# Design review: a nanobody against ribonuclease H

The starting design was a nanobody that set all three binding loops against ribonuclease H from Pseudomonadota, an enzyme that cleaves the RNA of RNA–DNA hybrids. All structures and binding effects here were computed, not measured.

Target sequence: MTTEDRVEIYTDGACKGNPGPGGWGALMRYKGKEKELFGGERGTTNNRMEIMAVIRALAALNRPCKVVVYTDSQYVQKGISEWIHGWKARGWKTAAKEPVKNADLWQQLDAERNRHLDVEWRWVKGHAGHEFNERADQLANKGVESV

Starting nanobody: EVQLVESGGGVVQPGGSLRLSCAASGFRFRVYDMYWYRQAAGIERELIASISITGNTNYVDSVKGRFTISRDNSENTMYLQMNSLRAEDTGLYYCARENGIDIDPSGNLTKGLIYWGQGTLVTVSS

Backbone model:
Amino acid sequence: MTTEDRVEIYTDGACKGNPGPGGWGALMRYKGKEKELFGGERGTTNNRMEIMAVIRALAALNRPCKVVVYTDSQYVQKGISEWIHGWKARGWKTAAKEPVKNADLWQQLDAERNRHLDVEWRWVKGHAGHEFNERADQLANKGVESV
Amino acid sequence: EVQLVESGGGVVQPGGSLRLSCAASGFRFRVYDMYWYRQAAGIERELIASISITGNTNYVDSVKGRFTISRDNSENTMYLQMNSLRAEDTGLYYCARENGIDIDPSGNLTKGLIYWGQGTLVTVSS
């Protein structure tokens, strides 16, 4: 499967503590051209920053696009591929009727992915020499240092 | 079309308070960081406060502890509560939205435009 007609987005999140200073990073690529995005947040968690990176990258694109998102976050993977269906069906409550953790960010991510023409997800297992996800990690760390 | 409309400016005595509002329309307000700038006569606009999409705030030292930025995503509105006002706070106050990313016809990823309001005037005088 080719991704030549898609904006490629590589994301990572970082956080020192739980909670603590955190950062998110995204590398955006299209037809060999690049844009780097990053930011920081005080009093956050790694899982929140992993979701935030995807939200910020998708929101940054002013027009709806075809997109492919690369992340090594199992939390994002399971949320998008498994959990979100049940969360939406239950009004953003767990099966135990507790509020979904990070529901605020999950709702934003769902809205952003639905704004685009198509969002494909690629789950990267570890860093395995994947240069663009390593760059996204570096951007997330810049985000941590900016707070 | 993106619109930002500031209101709440006026004339106030030193030590007084004002609350500024920025009504936003034409974009998905909740997914953009928002900013307040001010411009005194004869100087460049300066960033004074920012608020992220999750409510994290930052302030320049000159307003820290006196000004509070906030946002209401359900009303697409940002606020600046200004307390303990000083003569040095006199100026034109603007809200601003962060830029996004455009893909130009050649395929380049470029920064979009920063959007500004028209400004609301705050005058602090005896």
């Amino acid at each position: 499967m080719t991704t030549e007609d898609r904006v490629e987005i590589y994301t990572d999140g970082a956080c020192k503590g739980n909670p603590g200073p955190g950062g998110w990073g995204a590398l955006m690529r299209y037809k060999g051209k690049e844009k780097e995005l990053f930011g920081g947040e005080r009093g956050t968690t790694n899982n929140r920053m992993e979701i935030m990176a995807v939200i910020r990258a998708l929101a940054a694109l002013n027009r709806p696009c075809k997109v492919v998102v690369y992340t090594d976050s199992q939390y994002v993977q399971k949320g998008i591929s498994e959990w979100i269906h049940g969360w939406k069906a239950r009004g953003w409550k767990t099966a135990a009727k507790e509020p979904v953790k990070n529901a605020d960010l999950w709702q934003q991510l769902d809205a952003e992915r639905n704004r685009h023409l198509d969002v494909e997800w690629r789950w990267v297992k570890g860093h395995a020499g994947h240069e663009f996800n390593e760059r996204a990690d570096q951007l997330a760390n810049k985000g941590v240092e900016s707070v | 079309e993106v619109q930002l409309v500031e209101s709440g400016g006026g004339v106030v005595q030193p030590g007084g308070s004002l609350r500024l509002s920025c009504a936003a329309s034409g974009f998905r307000f909740r997914v953009y960081d928002m900013y307040w700038y001010r411009q005194a006569a004869g100087i460049e606009r300066e960033l004074i406060a920012s608020i992220s999409i999750t409510g994290n705030t930052n302030y320049v030292d000159s307003v820290k502890g006196r000004f509070t930025i906030s946002r209401d995503n359900s009303e697409n509105t940002m606020y600046l509560q200004m307390n303990s006002l000083r003569a040095e706070d006199t100026g034109l106050y603007y809200c601003a939205r962060e830029n996004g990313i455009d893909i130009d016809p050649s395929g380049n990823l470029t920064k979009g435009l920063i959007y500004w309001g028209q400004g609301t005037l705050v005058t602090v005088s005896s």

Numbering runs sequentially along each chain rather than by an antibody scheme, and residues are the binder's unless labelled as the target's.

In CDR1, R28 and D33 formed salt bridges with target E112 and R56, respectively. In CDR2, I53 rested on target M52 and R56. CDR3 reached the target's strands, where I101 and L109 lay against target M28 and K35. Each mutant was compared with its parent, the best design up to that point.

## D33E, I101N and G112L

D33 paired with target R56, and G112 grazed target N62. I101 lay against target M28, K35 and A60, with backbone hydrogen bonds to target A60 and N62.

Predicted binding moved sharply downward, and the parent stayed. No reliable pose emerged. Burying a polar asparagine or lengthening the acid may have been costly, but the swaps were not separated.

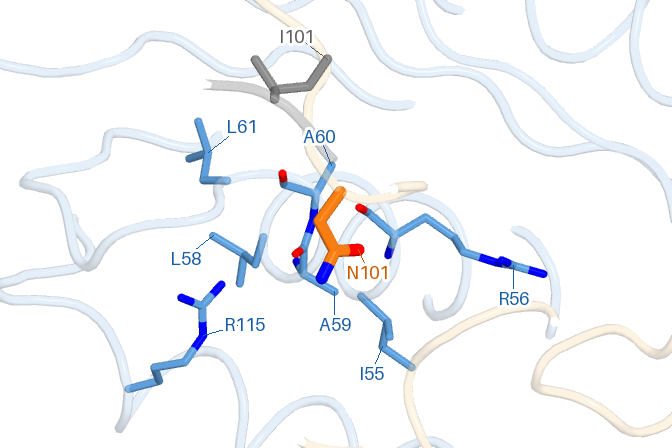
I101N, laid onto the parent's pose near target R56, A59, A60 and L61, with the old side chain gray, the new one orange and target residues blue. Only one of the repeated predictions is pictured each time, with dashes for its possible hydrogen bonds; some don't hold up in repeat predictions, and the text doesn't count them.

## S52L, T54A and S106T

S52 brushed target R56, T54 hydrogen-bonded to target E41, and S106 made a backbone hydrogen bond to target K33.

We would expect this mutant to bind far more weakly than the parent, and it was dropped. It could not be placed with confidence. Leucine may have crowded target R56, while alanine lacks the hydroxyl that threonine offered.

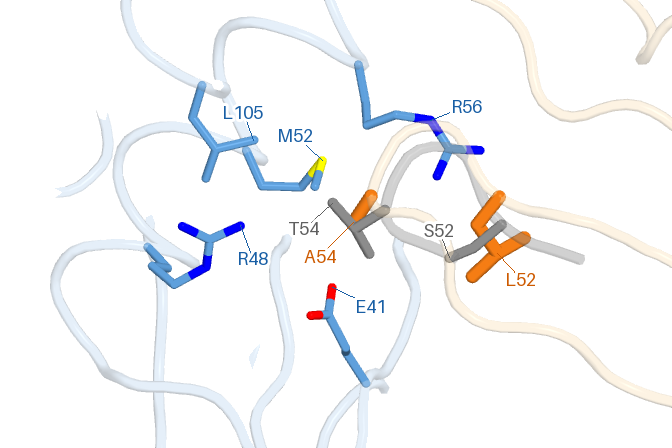
T54A and S52L near target E41, R48, M52 and R56.

## D33N, I101L and D102R

D33 held target R56, I101 sat among target M28, K35 and A60, and D102 hydrogen-bonded to target N62.

Modelled binding strength seemed far lower than the parent's, so none of these swaps was kept. Without a dependable pose, neutralizing the partner of target R56 was only one plausible cause, alongside the altered shape and charge of CDR3.

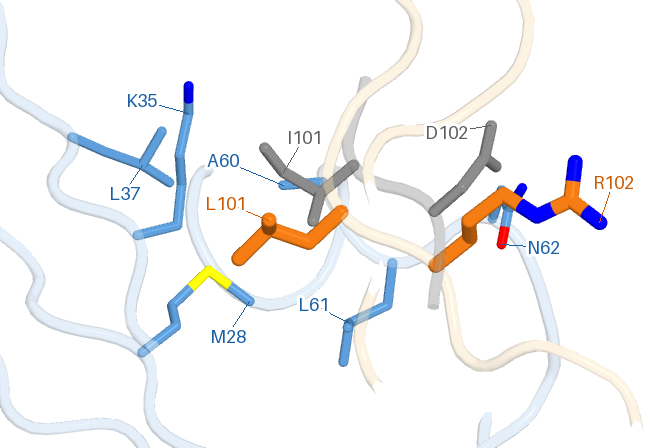
I101L and D102R near target M28, K35, A60 and N62.

## R28I, R30S and L113K

R28 paired with target E112 but also lay against the like-charged target R115. R30 skimmed target Q108, and L113 had no steady contact.

Predicted binding moved sharply upward, and this mutant became the parent. I28 lay across target A111, E112 and R115. S30 and I53 gained backbone hydrogen bonds to target Q108, and V31 added contacts with target I55 and Q108. Removing two long, positive side chains probably eased repulsion and let CDR1 settle on the helix, though no single swap could be credited. K113 made no lasting contact.

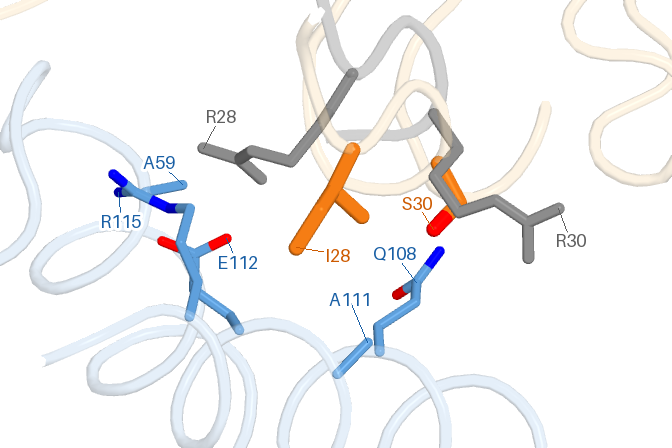
R28I and R30S near target Q108, A111, E112 and R115.

## I28T, I53L and S106D

I28 covered target A111, E112 and R115, and I53 rested on target M52 and R56. S106 had a backbone hydrogen bond to target K33.

We would expect weaker binding than the parent's, and the swaps were discarded. L53 and D106 preserved the earlier contacts. T28 traded its packing for a hydrogen bond to target E112, and T54 lost its bond to target E41. The reduced nonpolar cover on the helix was a likely cost.

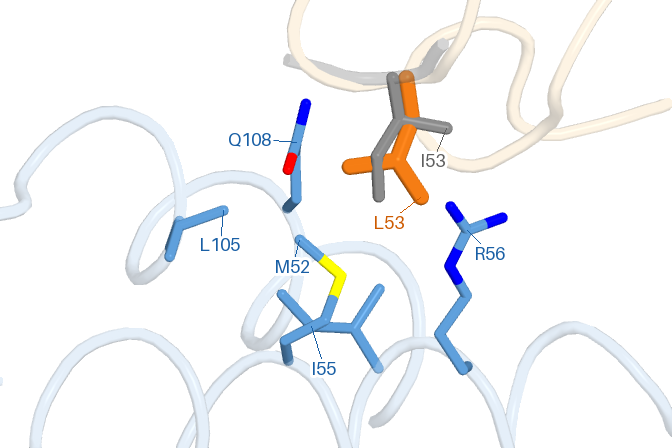
I53L near target M52, R56 and Q108.

## I28R, N56R and I101V

I28 lay on target A111, E112 and R115, while N56 now only grazed target E41. I101 touched target M28, K35, L37 and A60.

Computed binding strength appeared far below that of the parent, which was retained. No trustworthy pose was found. Restoring R28 may have revived repulsion with target R115, but the starting design had docked with that arginine, so the other swaps probably contributed.

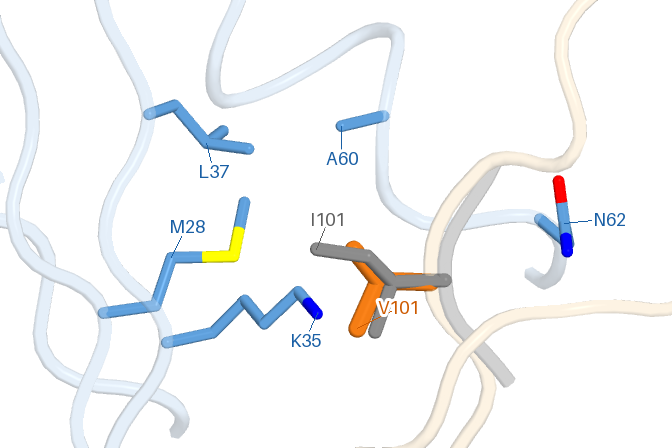
I101V near target M28, K35, L37 and A60.

## D33W, N56S and I103F

D33 formed the salt bridge to target R56, N56 lightly touched target E41, and I103 leaned on target Y30.

The predicted direction was steeply downward, leaving the parent in place. The mutant had no convincing pose. Tryptophan cannot replace an ion pair, and either new aromatic ring may have been too bulky.

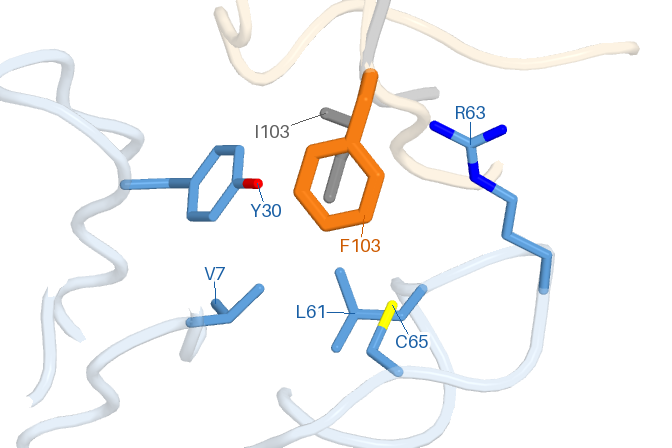
I103F near target V7, Y30, L61 and C65.

## V31L, D33W and I103L

V31 fitted among target I55, A59, Q108 and E112. D33 paired with target R56, and I103 touched target Y30.

We would expect much weaker binding than the parent's, and nothing was carried forward. The placement was again uncertain. Every mutant that replaced D33 fared this way, suggesting that the short acid mattered, although it was never changed alone.

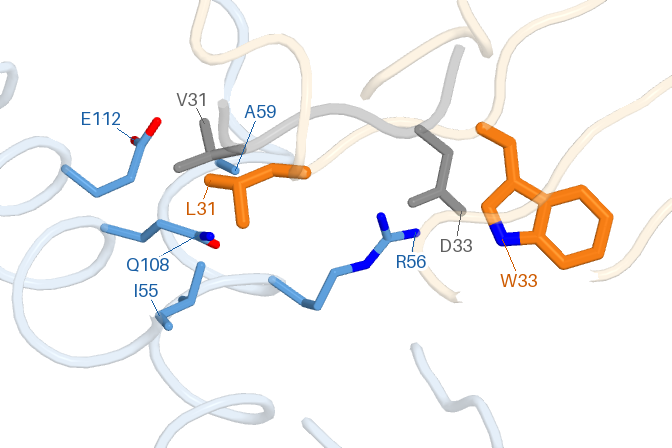
V31L and D33W near target I55, R56, A59 and E112.

## V31T, T110V and K111E

V31 contacted target I55, A59, Q108 and E112. T110 had no stable partner, and K111 just reached target K35.

Predicted binding strength seemed higher than the parent's, and this mutant took its place. T31 kept most of valine's packing and added a hydrogen bond to target E112. E111 formed a salt bridge with target K35, D102 settled against target N62, and V110 made no steady contact. A hydroxyl on a valine-sized side chain and an acid facing a lysine both plausibly helped.

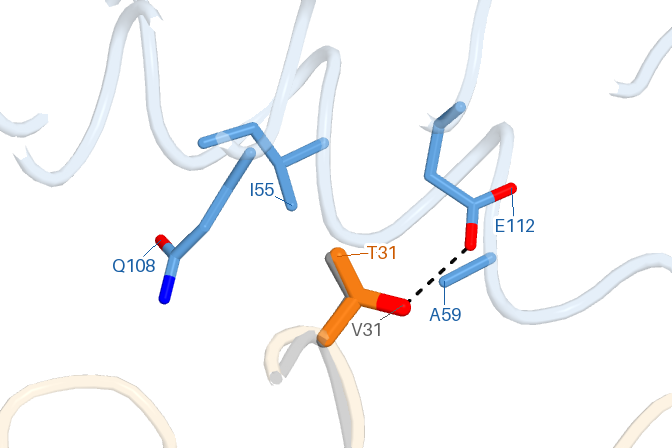
V31T near target I55, A59, Q108 and E112.

## S52T, I53L and K113D

S52 skimmed target R56. I53 lay on target M52 and R56, with a backbone hydrogen bond to target Q108. K113 had no regular partner.

Modelled binding moved downward, so the parent stood. L53 kept the packing but lost the hydrogen bond, while Y32 came to rest on target A59. T52 and D113 added no contacts. The changed branching at positions 52 and 53 may have shifted CDR2.

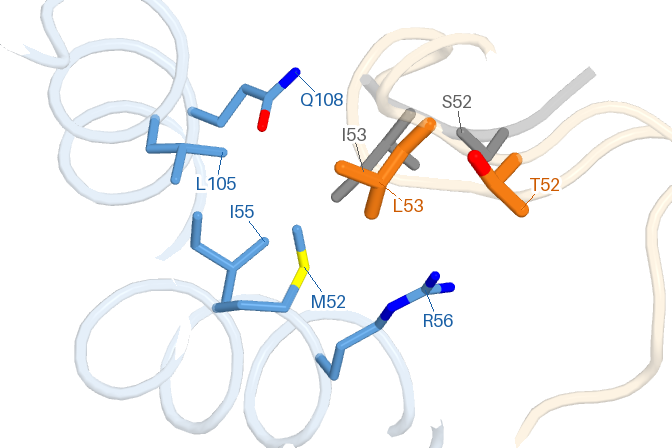
I53L and S52T near target M52, R56 and Q108.

## S52T, I53L and N56E

S52 and N56 made glancing contacts with target R56 and E41, respectively. I53 linked target M52, R56 and Q108.

We would expect this mutant to bind more weakly than the parent, and it was set aside. Again L53 lacked the bond to target Q108 and Y32 met target A59. E56 lay against target E41, probably an unfavorable meeting of acids. The repeated decline cast suspicion on the two shared swaps.

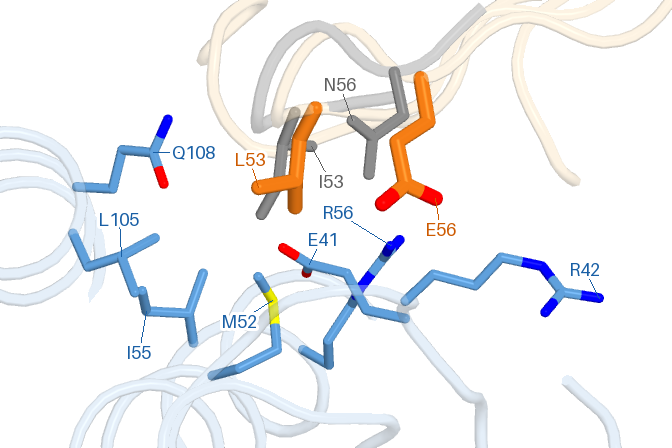
I53L and N56E near target E41, M52, R56 and Q108.

## I28N, T31R and I103L

I28 covered target A111, E112 and R115. T31 nestled against target I55 and Q108 and hydrogen-bonded to target E112. I103 touched target Y30.

Computed binding strength looked far lower than the parent's, and the swaps were dropped. No reliable pose was available to explain this. Arginine may have overfilled threonine's small site, and asparagine would offer the helix less nonpolar surface.

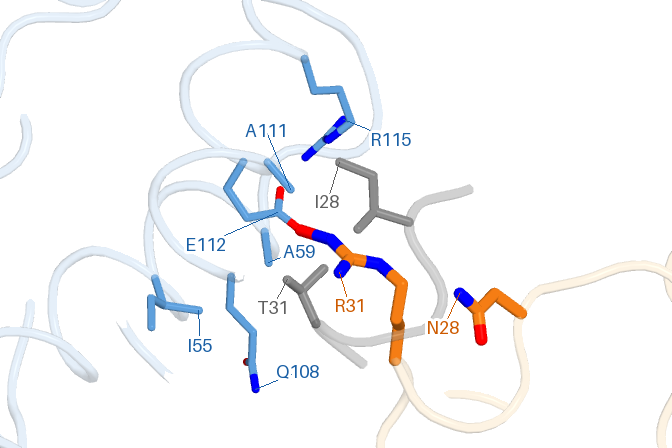
T31R and I28N near target I55, Q108, E112 and R115.

## I28H, S30Q and I53H

I28 lay on target A111, E112 and R115, and I53 on target M52 and R56. Both S30 and I53 had backbone hydrogen bonds to target Q108.

Predicted binding turned sharply downward, and the parent remained. H28 touched target A111 and bonded to target E112, Q30 rested on target Q108, and H53 additionally reached target W24. Both backbone bonds to target Q108 vanished, however. T31 lost its packing against target I55 and Q108 and its bond to target E112, gaining a backbone bond to target R56. The larger side chains seemingly displaced CDR1, and the new contacts did not compensate.

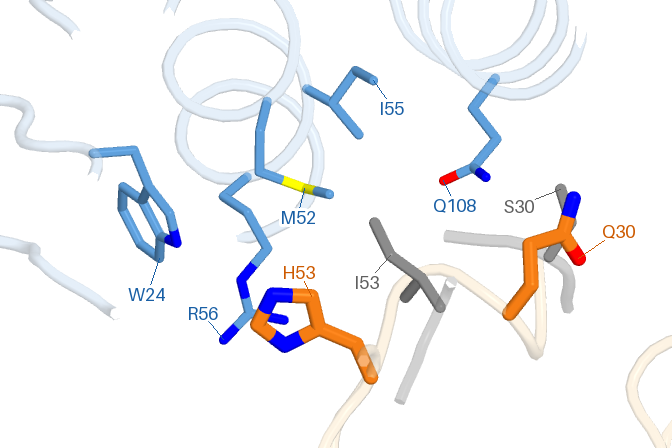
I53H and S30Q near target W24, M52, R56 and Q108.

## S30R, T31V and I101V

S30 and T31 hydrogen-bonded to target Q108 and E112, respectively. I101 sat among target M28, K35, L37 and A60.

We would expect far weaker binding than the parent's, so this mutant was not kept. R30 only grazed the helix, and V31 touched target A59 and Q108 without bonding to target E112. V101 retained its backbone bonds but no longer reached target L37. Losses in two loops probably added up.

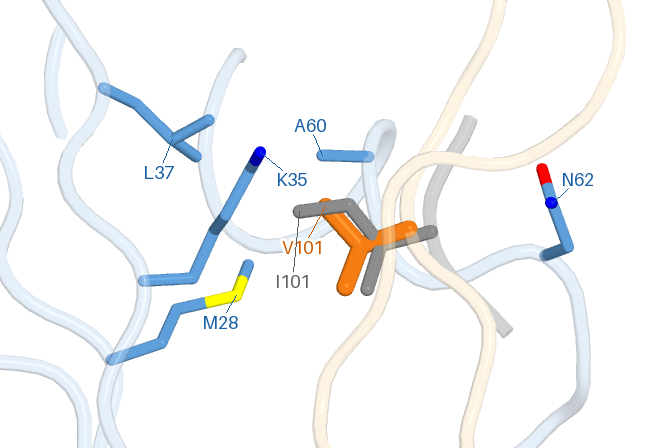
I101V beside target M28, K35, L37, A60 and N62.

## I28T, T31V and S106D

I28 spanned target A111, E112 and R115, and T31 bonded to target E112. S106 by now only brushed target K33.

Modelled binding strength seemed lower than that of the parent, which stayed. T28 hydrogen-bonded to target E112 but gave up its packing, while V31 packed without threonine's bond. D106 made a backbone bond to target K33, and Y32 leaned on target A59. The helix appeared to prefer a nonpolar residue at binder position 28 and a hydroxyl at 31, although S106D accompanied I28T both times and could have shared the cost.

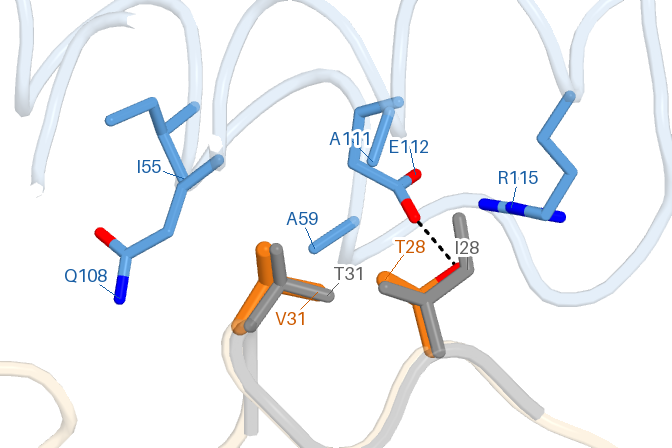
T31V and I28T near target I55, Q108, A111 and E112.

## The final design and what the target wants

The best design carried R28I, R30S, V31T, T110V, K111E and L113K. It had a confidently modelled interface and was predicted to bind far better than the start.

Final nanobody: EVQLVESGGGVVQPGGSLRLSCAASGFIFSTYDMYWYRQAAGIERELIASISITGNTNYVDSVKGRFTISRDNSENTMYLQMNSLRAEDTGLYYCARENGIDIDPSGNLVEGKIYWGQGTLVTVSS

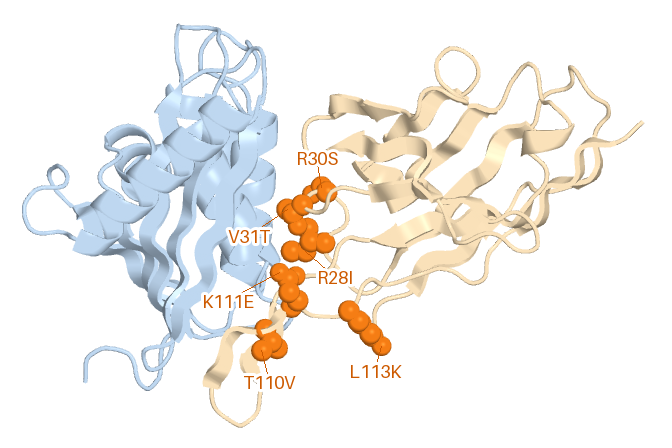
The final complex, with the target pale blue, the binder pale orange and side chains that differ from the start as orange spheres.

Because swaps always came in threes, preferences at single positions remain inferences. Along the helix bearing target Q108 to R115, the predictions favored a compact CDR1: nonpolar I28, small S30, and T31 with a hydroxyl for target E112. They favored D33 opposite target R56, and the branched I53 over target M52 with its backbone bond to target Q108 intact.

On the strands, the favored design kept I101 reaching target M28 and L37, with backbone bonds to target A60 and N62. It also had D102 bonded to target N62, nonpolar I103 and the untested L109 against target Y30, and the acidic E111 facing target K35.

The predictions argued against like charges near target R115, K35 or E41, bulky residues at binder positions 30 and 31, and replacing D33. Even conservative swaps of I53 or I101 appeared only in mutants predicted to bind more weakly.